Shaping a minibinder against a HEPN domain protein

The target is a HEPN domain-containing protein from Pseudomonadota, possibly one domain of a longer chain. Its binding site is mostly helical, with nearby loops and the N-terminus, and mixes aromatic and aliphatic side chains with charged ones.

Target sequence: MSFNPVEFYQLASILFGQQKGAAQYSESFTRTVISRAYYSAFLVARNQSGINKSTKDVHQEVRDYFRSSGKAKIANQLDDLRTRRNDADYQIDKNLTSRDSGIALKLSESILKEFKSI

The starting binder, 80 residues long: MEEIKRLLEQLIRAIERESGDEERAAEYVARIRALIEEGGPEGLLVAALIAIRFVEEGLSEEVDRLTYRLGKAIERAQRQ

Modelled complex:
Amino acid sequence: MSFNPVEFYQLASILFGQQKGAAQYSESFTRTVISRAYYSAFLVARNQSGINKSTKDVHQEVRDYFRSSGKAKIANQLDDLRTRRNDADYQIDKNLTSRDSGIALKLSESILKEFKSI
Amino acid sequence: MEEIKRLLEQLIRAIERESGDEERAAEYVARIRALIEEGGPEGLLVAALIAIRFVEEGLSEEVDRLTYRLGKAIERAQRQ
């Protein structure tokens, strides 16, 4: 089965729906939703940019590409979403809730719709 | 839960092999292994969710597929 980056957004949506039933693990679901929402949007954006790198710098390069190409809104949304993903990964003590994962899903949705991937 | 454990172990090995951010990878893998060893079924679930989050830029299609499969295994377990 071929892999489609949009499937990570779909997974994020599924896990978002499961957060309420997760009880004491709700925050772990929330953080993973944010992560997958970002990654889906990033991969689609990278494919659209034609950048084909697998290094840490590629996230910045993709944002720079869209900013310099007259699509600053996409670059800003990717930047916001990556900041949220970094909070989910690095800010272990930060209180993240379904409001945070919901925002991440909406940002991801906006980016994916702009590229007509959904 | 055996499917989750199997996929998680495969994903951990792939992360260790492929990660460009060795310091971050080591930190995550240590947390994940501790949860697997000490957390029972609930620790395994949390470990799987953490491992999925680690997957970011610069990793392979193999890691992406393992992450996706692991997420689906979590979904199946939660529906039980």

All structures and binding outcomes here are computer predictions, not measurements. Each step makes one or more replacements in the template, the best design so far, and is compared with it. Replaced residues belong to the binder, and the partners they touch belong to the target.

Step 1 combines Ile52Ala, Lys72Phe and Gln78Met. Ile52, in helix 3, packs on the target's Thr32 and Arg36. In helix 4, Lys72 grazes Leu11 and Ile14, and Gln78 lies against Gln18 and Phe29. The variant ranks lower and is dropped. It has no reliable pose, so the contacts cannot show which replacement is responsible.

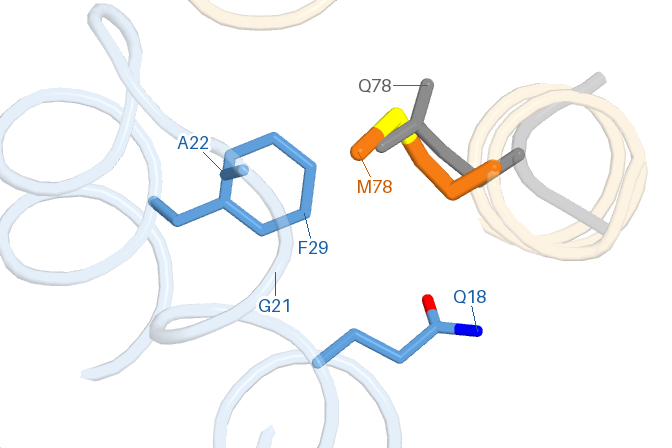
Gln78Met near the target's Gln18 and Phe29, with the old side chain gray, the new one orange and target residues blue. In every panel, a dashed line is a polar contact in that particular model; only those that persist from model to model count as bonds in the text.

Step 2 is Glu75Val, at a helix 4 residue that rests on the target's Ile14. Computed binding goes up, and this becomes the template. Valine keeps Ile14 and adds Gln18, through both packing and a backbone hydrogen bond. A small nonpolar group probably suits the greasy Ile14 better than a carboxylate does.

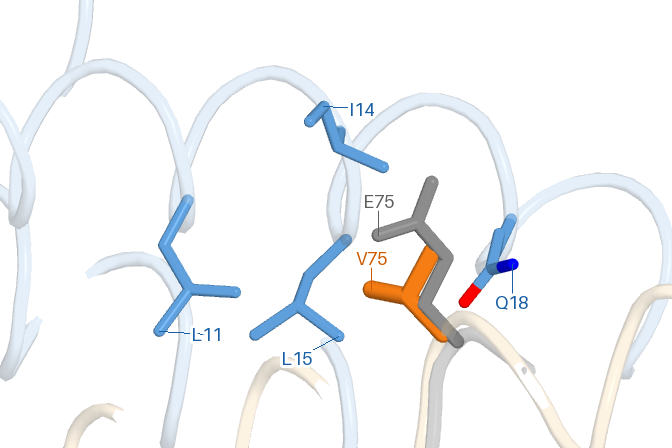
Glu75Val with the target's Leu11, Ile14, Leu15 and Gln18.

Step 3 tries Leu49Phe in helix 3, where leucine packs on the target's Ser28, Phe29 and Thr32. The replacement is predicted to be tolerated, and the template stays. The ring keeps those partners but loses a backbone hydrogen bond to Thr32. Helix 4 gains contacts while the binder's Glu42, Leu45 and Val46 lose theirs, so the changes may cancel.

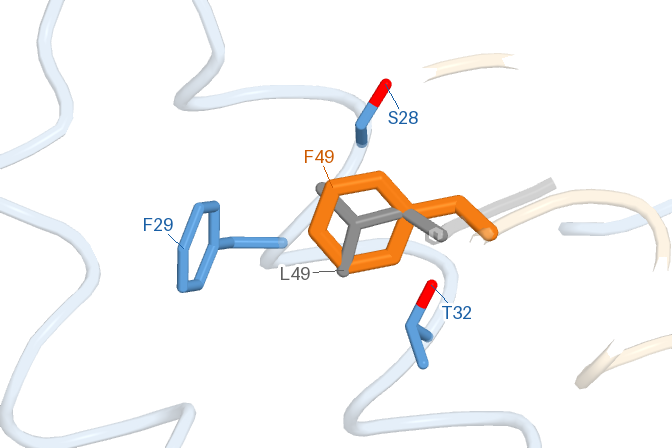
Leu49Phe with the target's Ser28, Phe29 and Thr32.

Step 4, Glu57Gln, neutralizes a residue in the loop after helix 3 that touches the target's Lys56. The ranking is essentially unchanged, so glutamate stays. Glutamine makes no lasting contact, which suggests that the original one contributes little in this template.

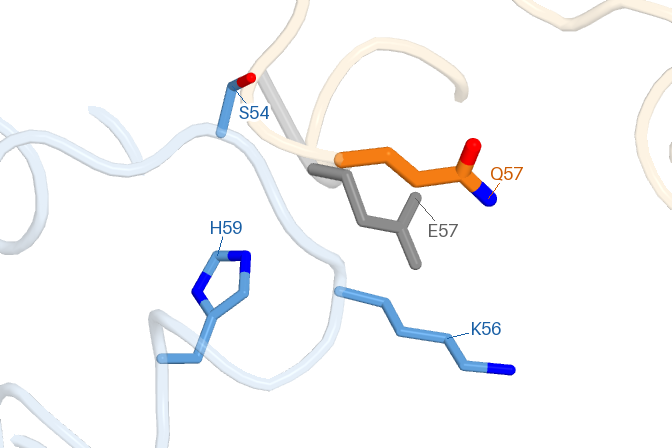
Glu57Gln near the target's Ser54, Lys56 and His59.

Step 5 makes the neighboring replacement, Glu56Gln. This glutamate forms a salt bridge with the target's Arg85 and hydrogen bonds with His59 and Tyr90, and sits near the like-charged Asp89. Computed binding holds level, and the template is retained. Glutamine lets go of the target, while the binder's Glu57 picks up His59. Relief from repulsion may offset the lost attractions.

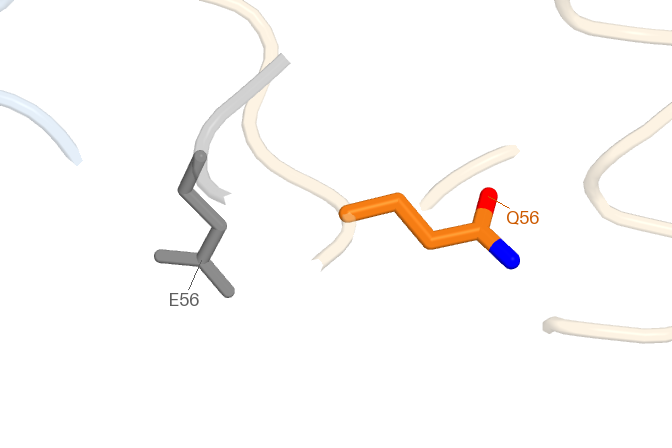
Glu56Gln, with the old binder overlaid on the new pose and no target residue close enough to draw.

Step 6 joins Leu49Phe with Glu61Asp and Gln78Leu. Leu49 lies on the target's Ser28, Phe29 and Thr32; Glu61, in helix 4, hydrogen-bonds to the backbone of Met1; Gln78 touches Gln18 and Phe29. The combination ranks far higher and becomes the template. Phe49 adds Tyr25, Leu78 packs on Tyr25 and Phe29, and Asp61 settles on Ser2 and Phe3, bonding to the Phe3 backbone. Better nonpolar cover of the aromatic rings and a closer grip on the N-terminus are both plausible causes. Since Leu49Phe alone was neutral, the gain apparently needs at least one of its companions.

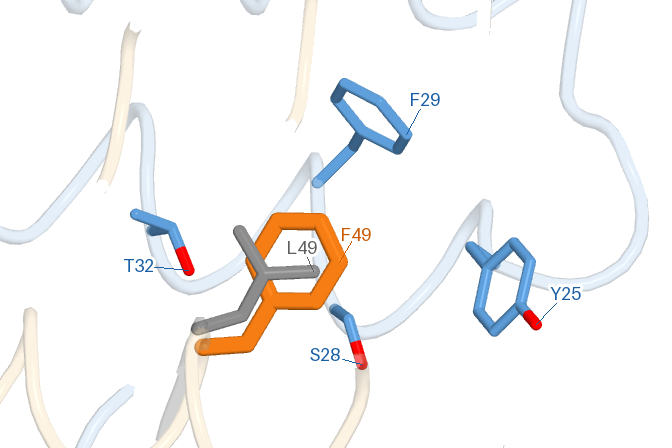
Leu49Phe with the target's Tyr25, Ser28, Phe29 and Thr32.

Step 7, Glu56Asp, shortens a loop residue that now only brushes the target's Tyr39. This is predicted to be damaging, and it is not kept. Aspartate forms a salt bridge with Arg85 but lies close to Asp89, and the binder's Arg53, Glu57 and Asp61 each lose a contact. The shorter side chain may reach its partner at the expense of the surrounding fit.

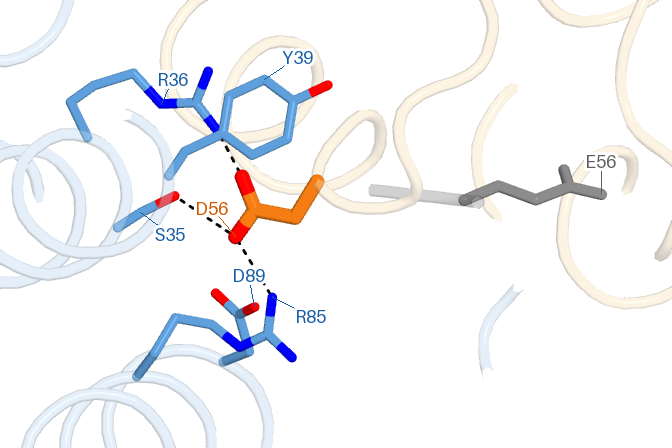
Glu56Asp, with the old binder overlaid on the new pose, near the target's Tyr39, Arg85 and Asp89.

Step 8 is Asp64Asn, in helix 4, where aspartate packs on the target's Phe3 and Phe8. Computed binding rises, and Asn64 enters the template. The partners are the same, so the likely reason is charge: a neutral amide of similar shape costs less to shield from water beside aromatic rings.

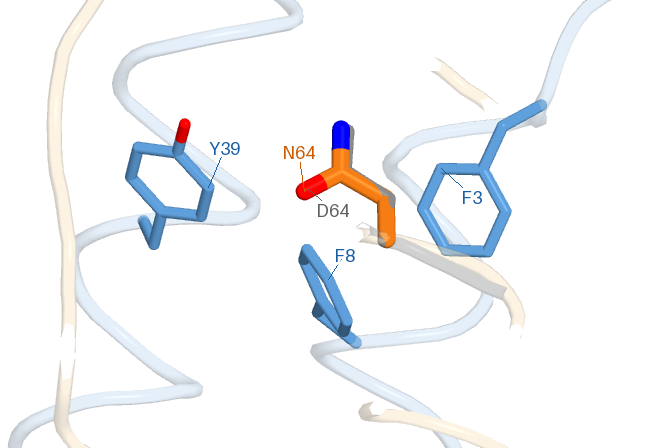
Asp64Asn with the target's Phe3, Phe8 and Tyr39.

Step 9 pairs Asn64Val with Arg65Tyr. Asn64 touches the target's Phe3 and Phe8, while Arg65 packs on Phe3 and hydrogen-bonds to the Met1 backbone. The pair ranks far lower and is discarded. Valine trades Phe3 for Tyr39, and tyrosine packs on Met1 and Phe3 without the hydrogen bond. The binder's Asp61 also loses Ser2 and Phe3, so the hold on the N-terminus seems to unravel, though neither replacement is isolated.

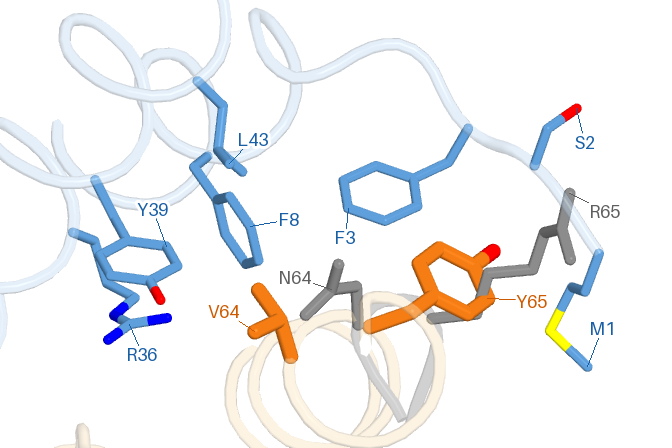
Asn64Val and Arg65Tyr with the target's Met1, Phe3, Phe8 and Tyr39.

Step 10 brings Arg24Asp, Arg65Gln and Lys72Thr. Arg24, in helix 2, skims the target's Tyr90, Arg65 holds Met1 and Phe3, and Lys72 rests on Ile14. Computed binding goes down, and none is kept. Gln65 preserves the arginine's contacts, but Asp24 has no steady partner and Thr72 scarcely reaches Leu11 and Ile14. Thinner packing or the loss of positive charge could be responsible.

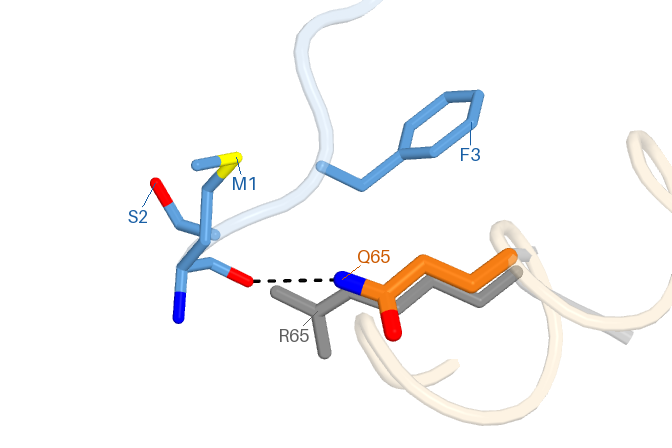
Arg65Gln with the target's Met1, Ser2 and Phe3.

Step 11 makes Val46Ile and Phe49Ile in helix 3. Val46 lightly touches the target's Tyr25 and Ser28, and Phe49 covers Ser28, Phe29 and Thr32. The variant ranks lower, leaving the template as it is. Both isoleucines pack on Tyr25, but Ile49 meets Thr32 only through a backbone hydrogen bond, and the binder's Ile52 stops packing on Arg36. Branching close to the backbone may fit position 49 less well than leucine or phenylalanine does, although Val46Ile could contribute.

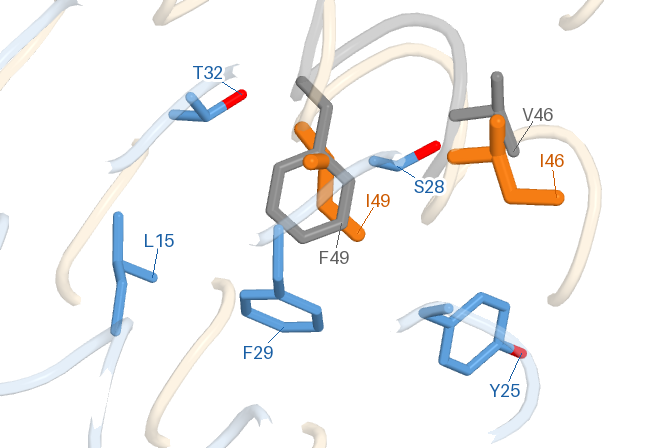
Phe49Ile and Val46Ile with the target's Tyr25, Ser28, Phe29 and Thr32.

Step 12, Leu45Ile, reshapes a helix 3 residue lying on the target's Tyr25. It is predicted to be advantageous and is carried forward. Isoleucine keeps Tyr25, and the binder's Val75 regains packing on Gln18. A subtle change in seating is possible, but the contacts explain little.

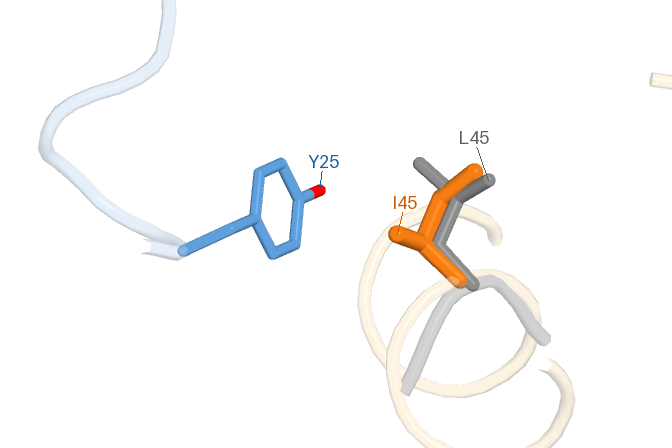
Leu45Ile with the target's Tyr25.

Step 13 is Asp61Leu. Aspartate packs on the target's Ser2 and Phe3 and hydrogen-bonds to the Phe3 backbone. Computed binding falls sharply, so aspartate stays. Leucine keeps the packing, but its side chain cannot form the hydrogen bond, probably leaving a backbone group covered and without a partner.

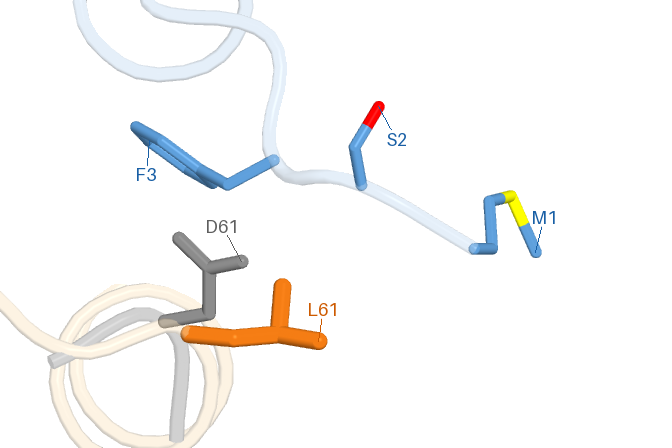
Asp61Leu with the target's Met1, Ser2 and Phe3.

Step 14 combines Tyr68Arg and Leu78Pro in helix 4. Tyr68 lies on the target's Glu7 and Leu11, and Leu78 on Tyr25 and Phe29. The pair is predicted to be severely damaging and is dropped. Arginine gains Phe3 and a salt bridge to Glu7 but leaves Leu11, while proline loses the target altogether. Lost aromatic packing and proline's tendency to disrupt helices are likely contributors, though the arginine's effect cannot be separated.

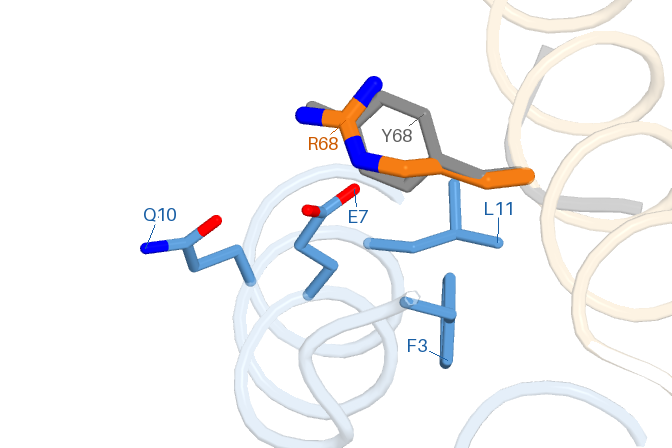
Tyr68Arg with the target's Phe3, Glu7 and Leu11.

Step 15 makes Asp61Ile, Lys72Arg and Arg79Asp, all in helix 4. Asp61 holds the target's Ser2 and Phe3, Lys72 touches Ile14, and Arg79 hydrogen-bonds to Gln18. This design ranks lower and is set aside. Arg72 adds Leu11, but Ile61 keeps only Ser2 and Asp79 hardly reaches Gln18. The missing bond to Phe3 echoes Asp61Leu, and the lost bond to Gln18 may also matter.

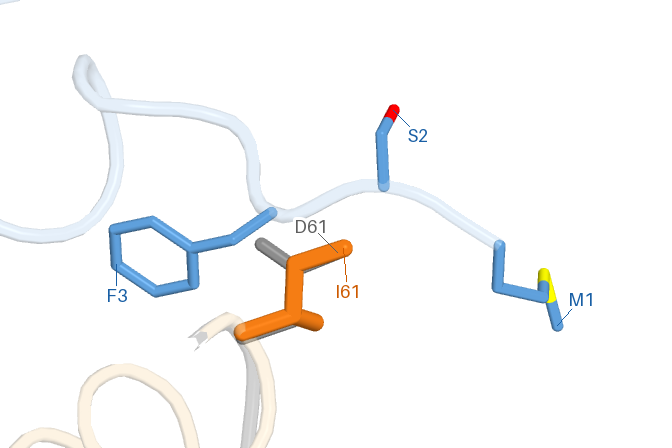
Asp61Ile with the target's Met1, Ser2 and Phe3.

Step 16 combines Phe49Asn, Glu56Ile and Leu78Gln. Phe49 and Leu78 both pack around the target's Phe29, while Glu56 now touches Tyr39 and Tyr90 and forms salt bridges with Lys56 and Arg85. Computed binding drops steeply, and the template stands. Asn49 keeps Ser28 and hydrogen-bonds to Thr32, Gln78 shifts to Gln18, and Ile56 has no stable contact. Uncovering Phe29 is a likely cost, perhaps compounded by the lost salt bridges.

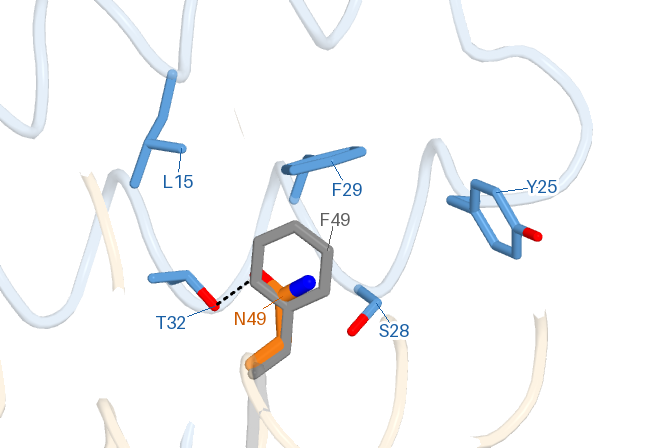
Phe49Asn with the target's Tyr25, Ser28, Phe29 and Thr32.

Step 17, Asp61Ser, again changes the residue that packs on the target's Ser2 and Phe3 and bonds to the Phe3 backbone. It ranks lower and is not adopted. Serine retains those contacts, although the binder's Val55 loses its bond to Arg36 and Glu56 its bridge to Arg85. Serine costs less than leucine did, suggesting that the hydrogen bond matters and that aspartate's charge or shape adds something more.

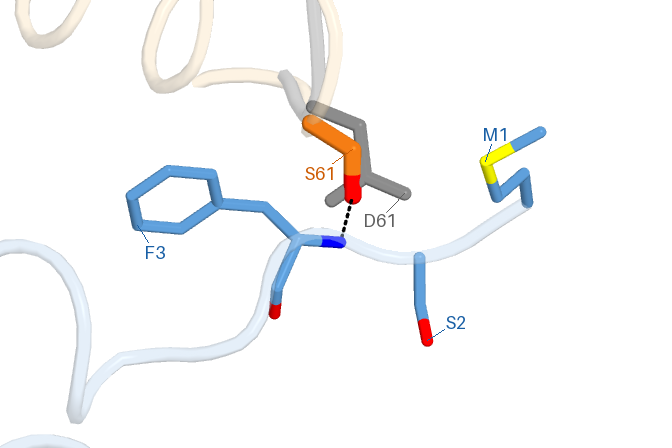
Asp61Ser with the target's Met1, Ser2 and Phe3.

Step 18 pairs Glu16Leu with Tyr68Val. Glu16, in helix 1, has no regular target contact, and Tyr68 packs on the target's Glu7 and Leu11. Computed binding goes up, and both replacements enter the template. Leu16 also stays off the interface, while Val68 keeps Glu7 and exchanges Leu11 for Phe3 and Phe8. A compact nonpolar group may nestle better against these rings, but an indirect effect of Leu16 cannot be excluded.

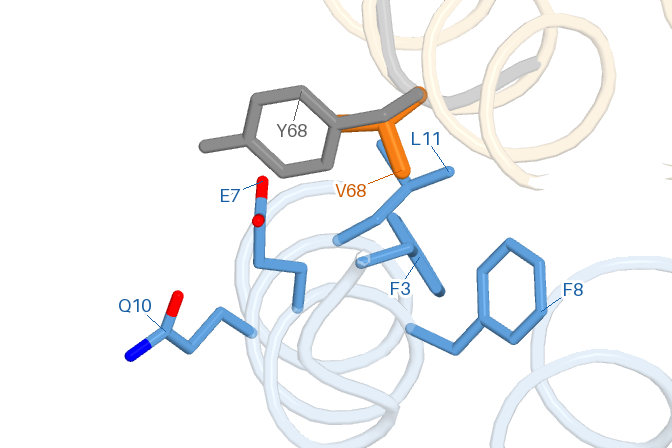
Tyr68Val with the target's Phe3, Glu7, Phe8 and Leu11.

Step 19 is Asn64Ile, at the amide lying on the target's Phe3 and Phe8. The replacement is predicted to be damaging, so asparagine remains. Isoleucine touches the same rings, but the binder's Val68 loses Glu7 and Glu56 swaps Tyr90 for Tyr39. Together with the Asn64Val variant, this suggests that branched nonpolar side chains fit poorly here despite the aromatic surroundings.

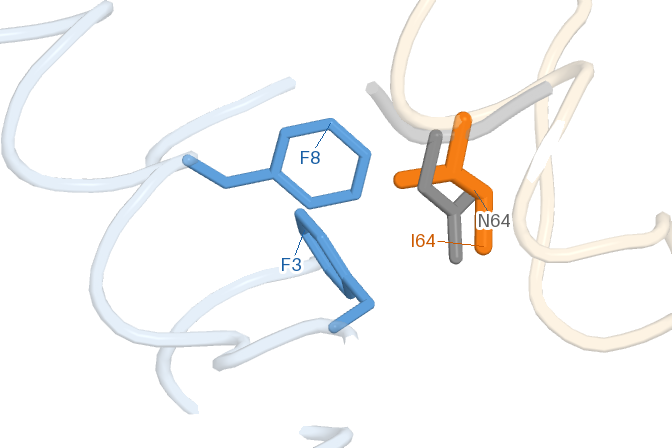
Asn64Ile with the target's Phe3 and Phe8.

The best design is the template from step 18. It carries Glu16Leu, Leu45Ile, Leu49Phe, Glu61Asp, Asp64Asn, Tyr68Val, Glu75Val and Gln78Leu, ranks far above the start, and has a confidently predicted interface.

Final sequence: MEEIKRLLEQLIRAILRESGDEERAAEYVARIRALIEEGGPEGLIVAAFIAIRFVEEGLSDEVNRLTVRLGKAIVRALRQ

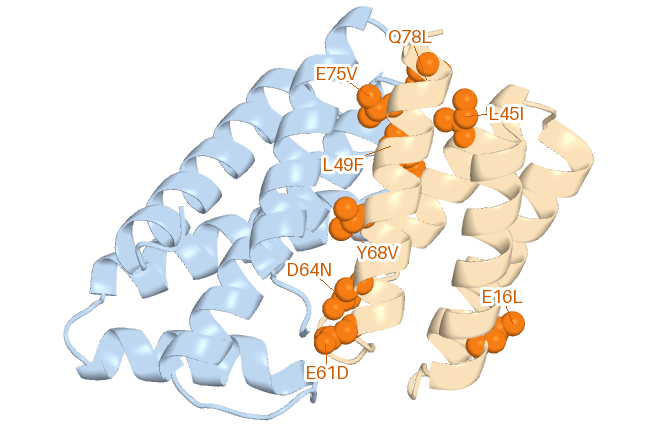
The final complex, with the target pale blue, the binder pale orange and side chains that differ from the start as orange spheres.

The predictions favor nonpolar cover for the target's Tyr25 and Phe29, supplied by the binder's Ile45, Val46, Phe49 and Leu78, with Val75 against the target's Ile14 and Gln18. Designs with a polar residue at 49, or glutamine or proline replacing Leu78, rank much lower, though each has other replacements too. The binder's Ile52 and Arg53 lie over the target's Thr32, but neither is tested alone.

In the binder's loop, glutamate is favored over aspartate at 56, facing the target's Lys56 and Arg85, while glutamine is tolerated at 56 or 57 in an early template.

At the target's N-terminus, the predictions favor aspartate at binder position 61 to bond with the Phe3 backbone, and a side chain at 65 able to bond with the Met1 backbone. Beside the target's Phe3 and Phe8 they favor neutral asparagine at 64 and, less certainly, valine at 68. The clearest things to avoid are nonpolar residues at 61, and a negative charge or a branched nonpolar side chain at 64.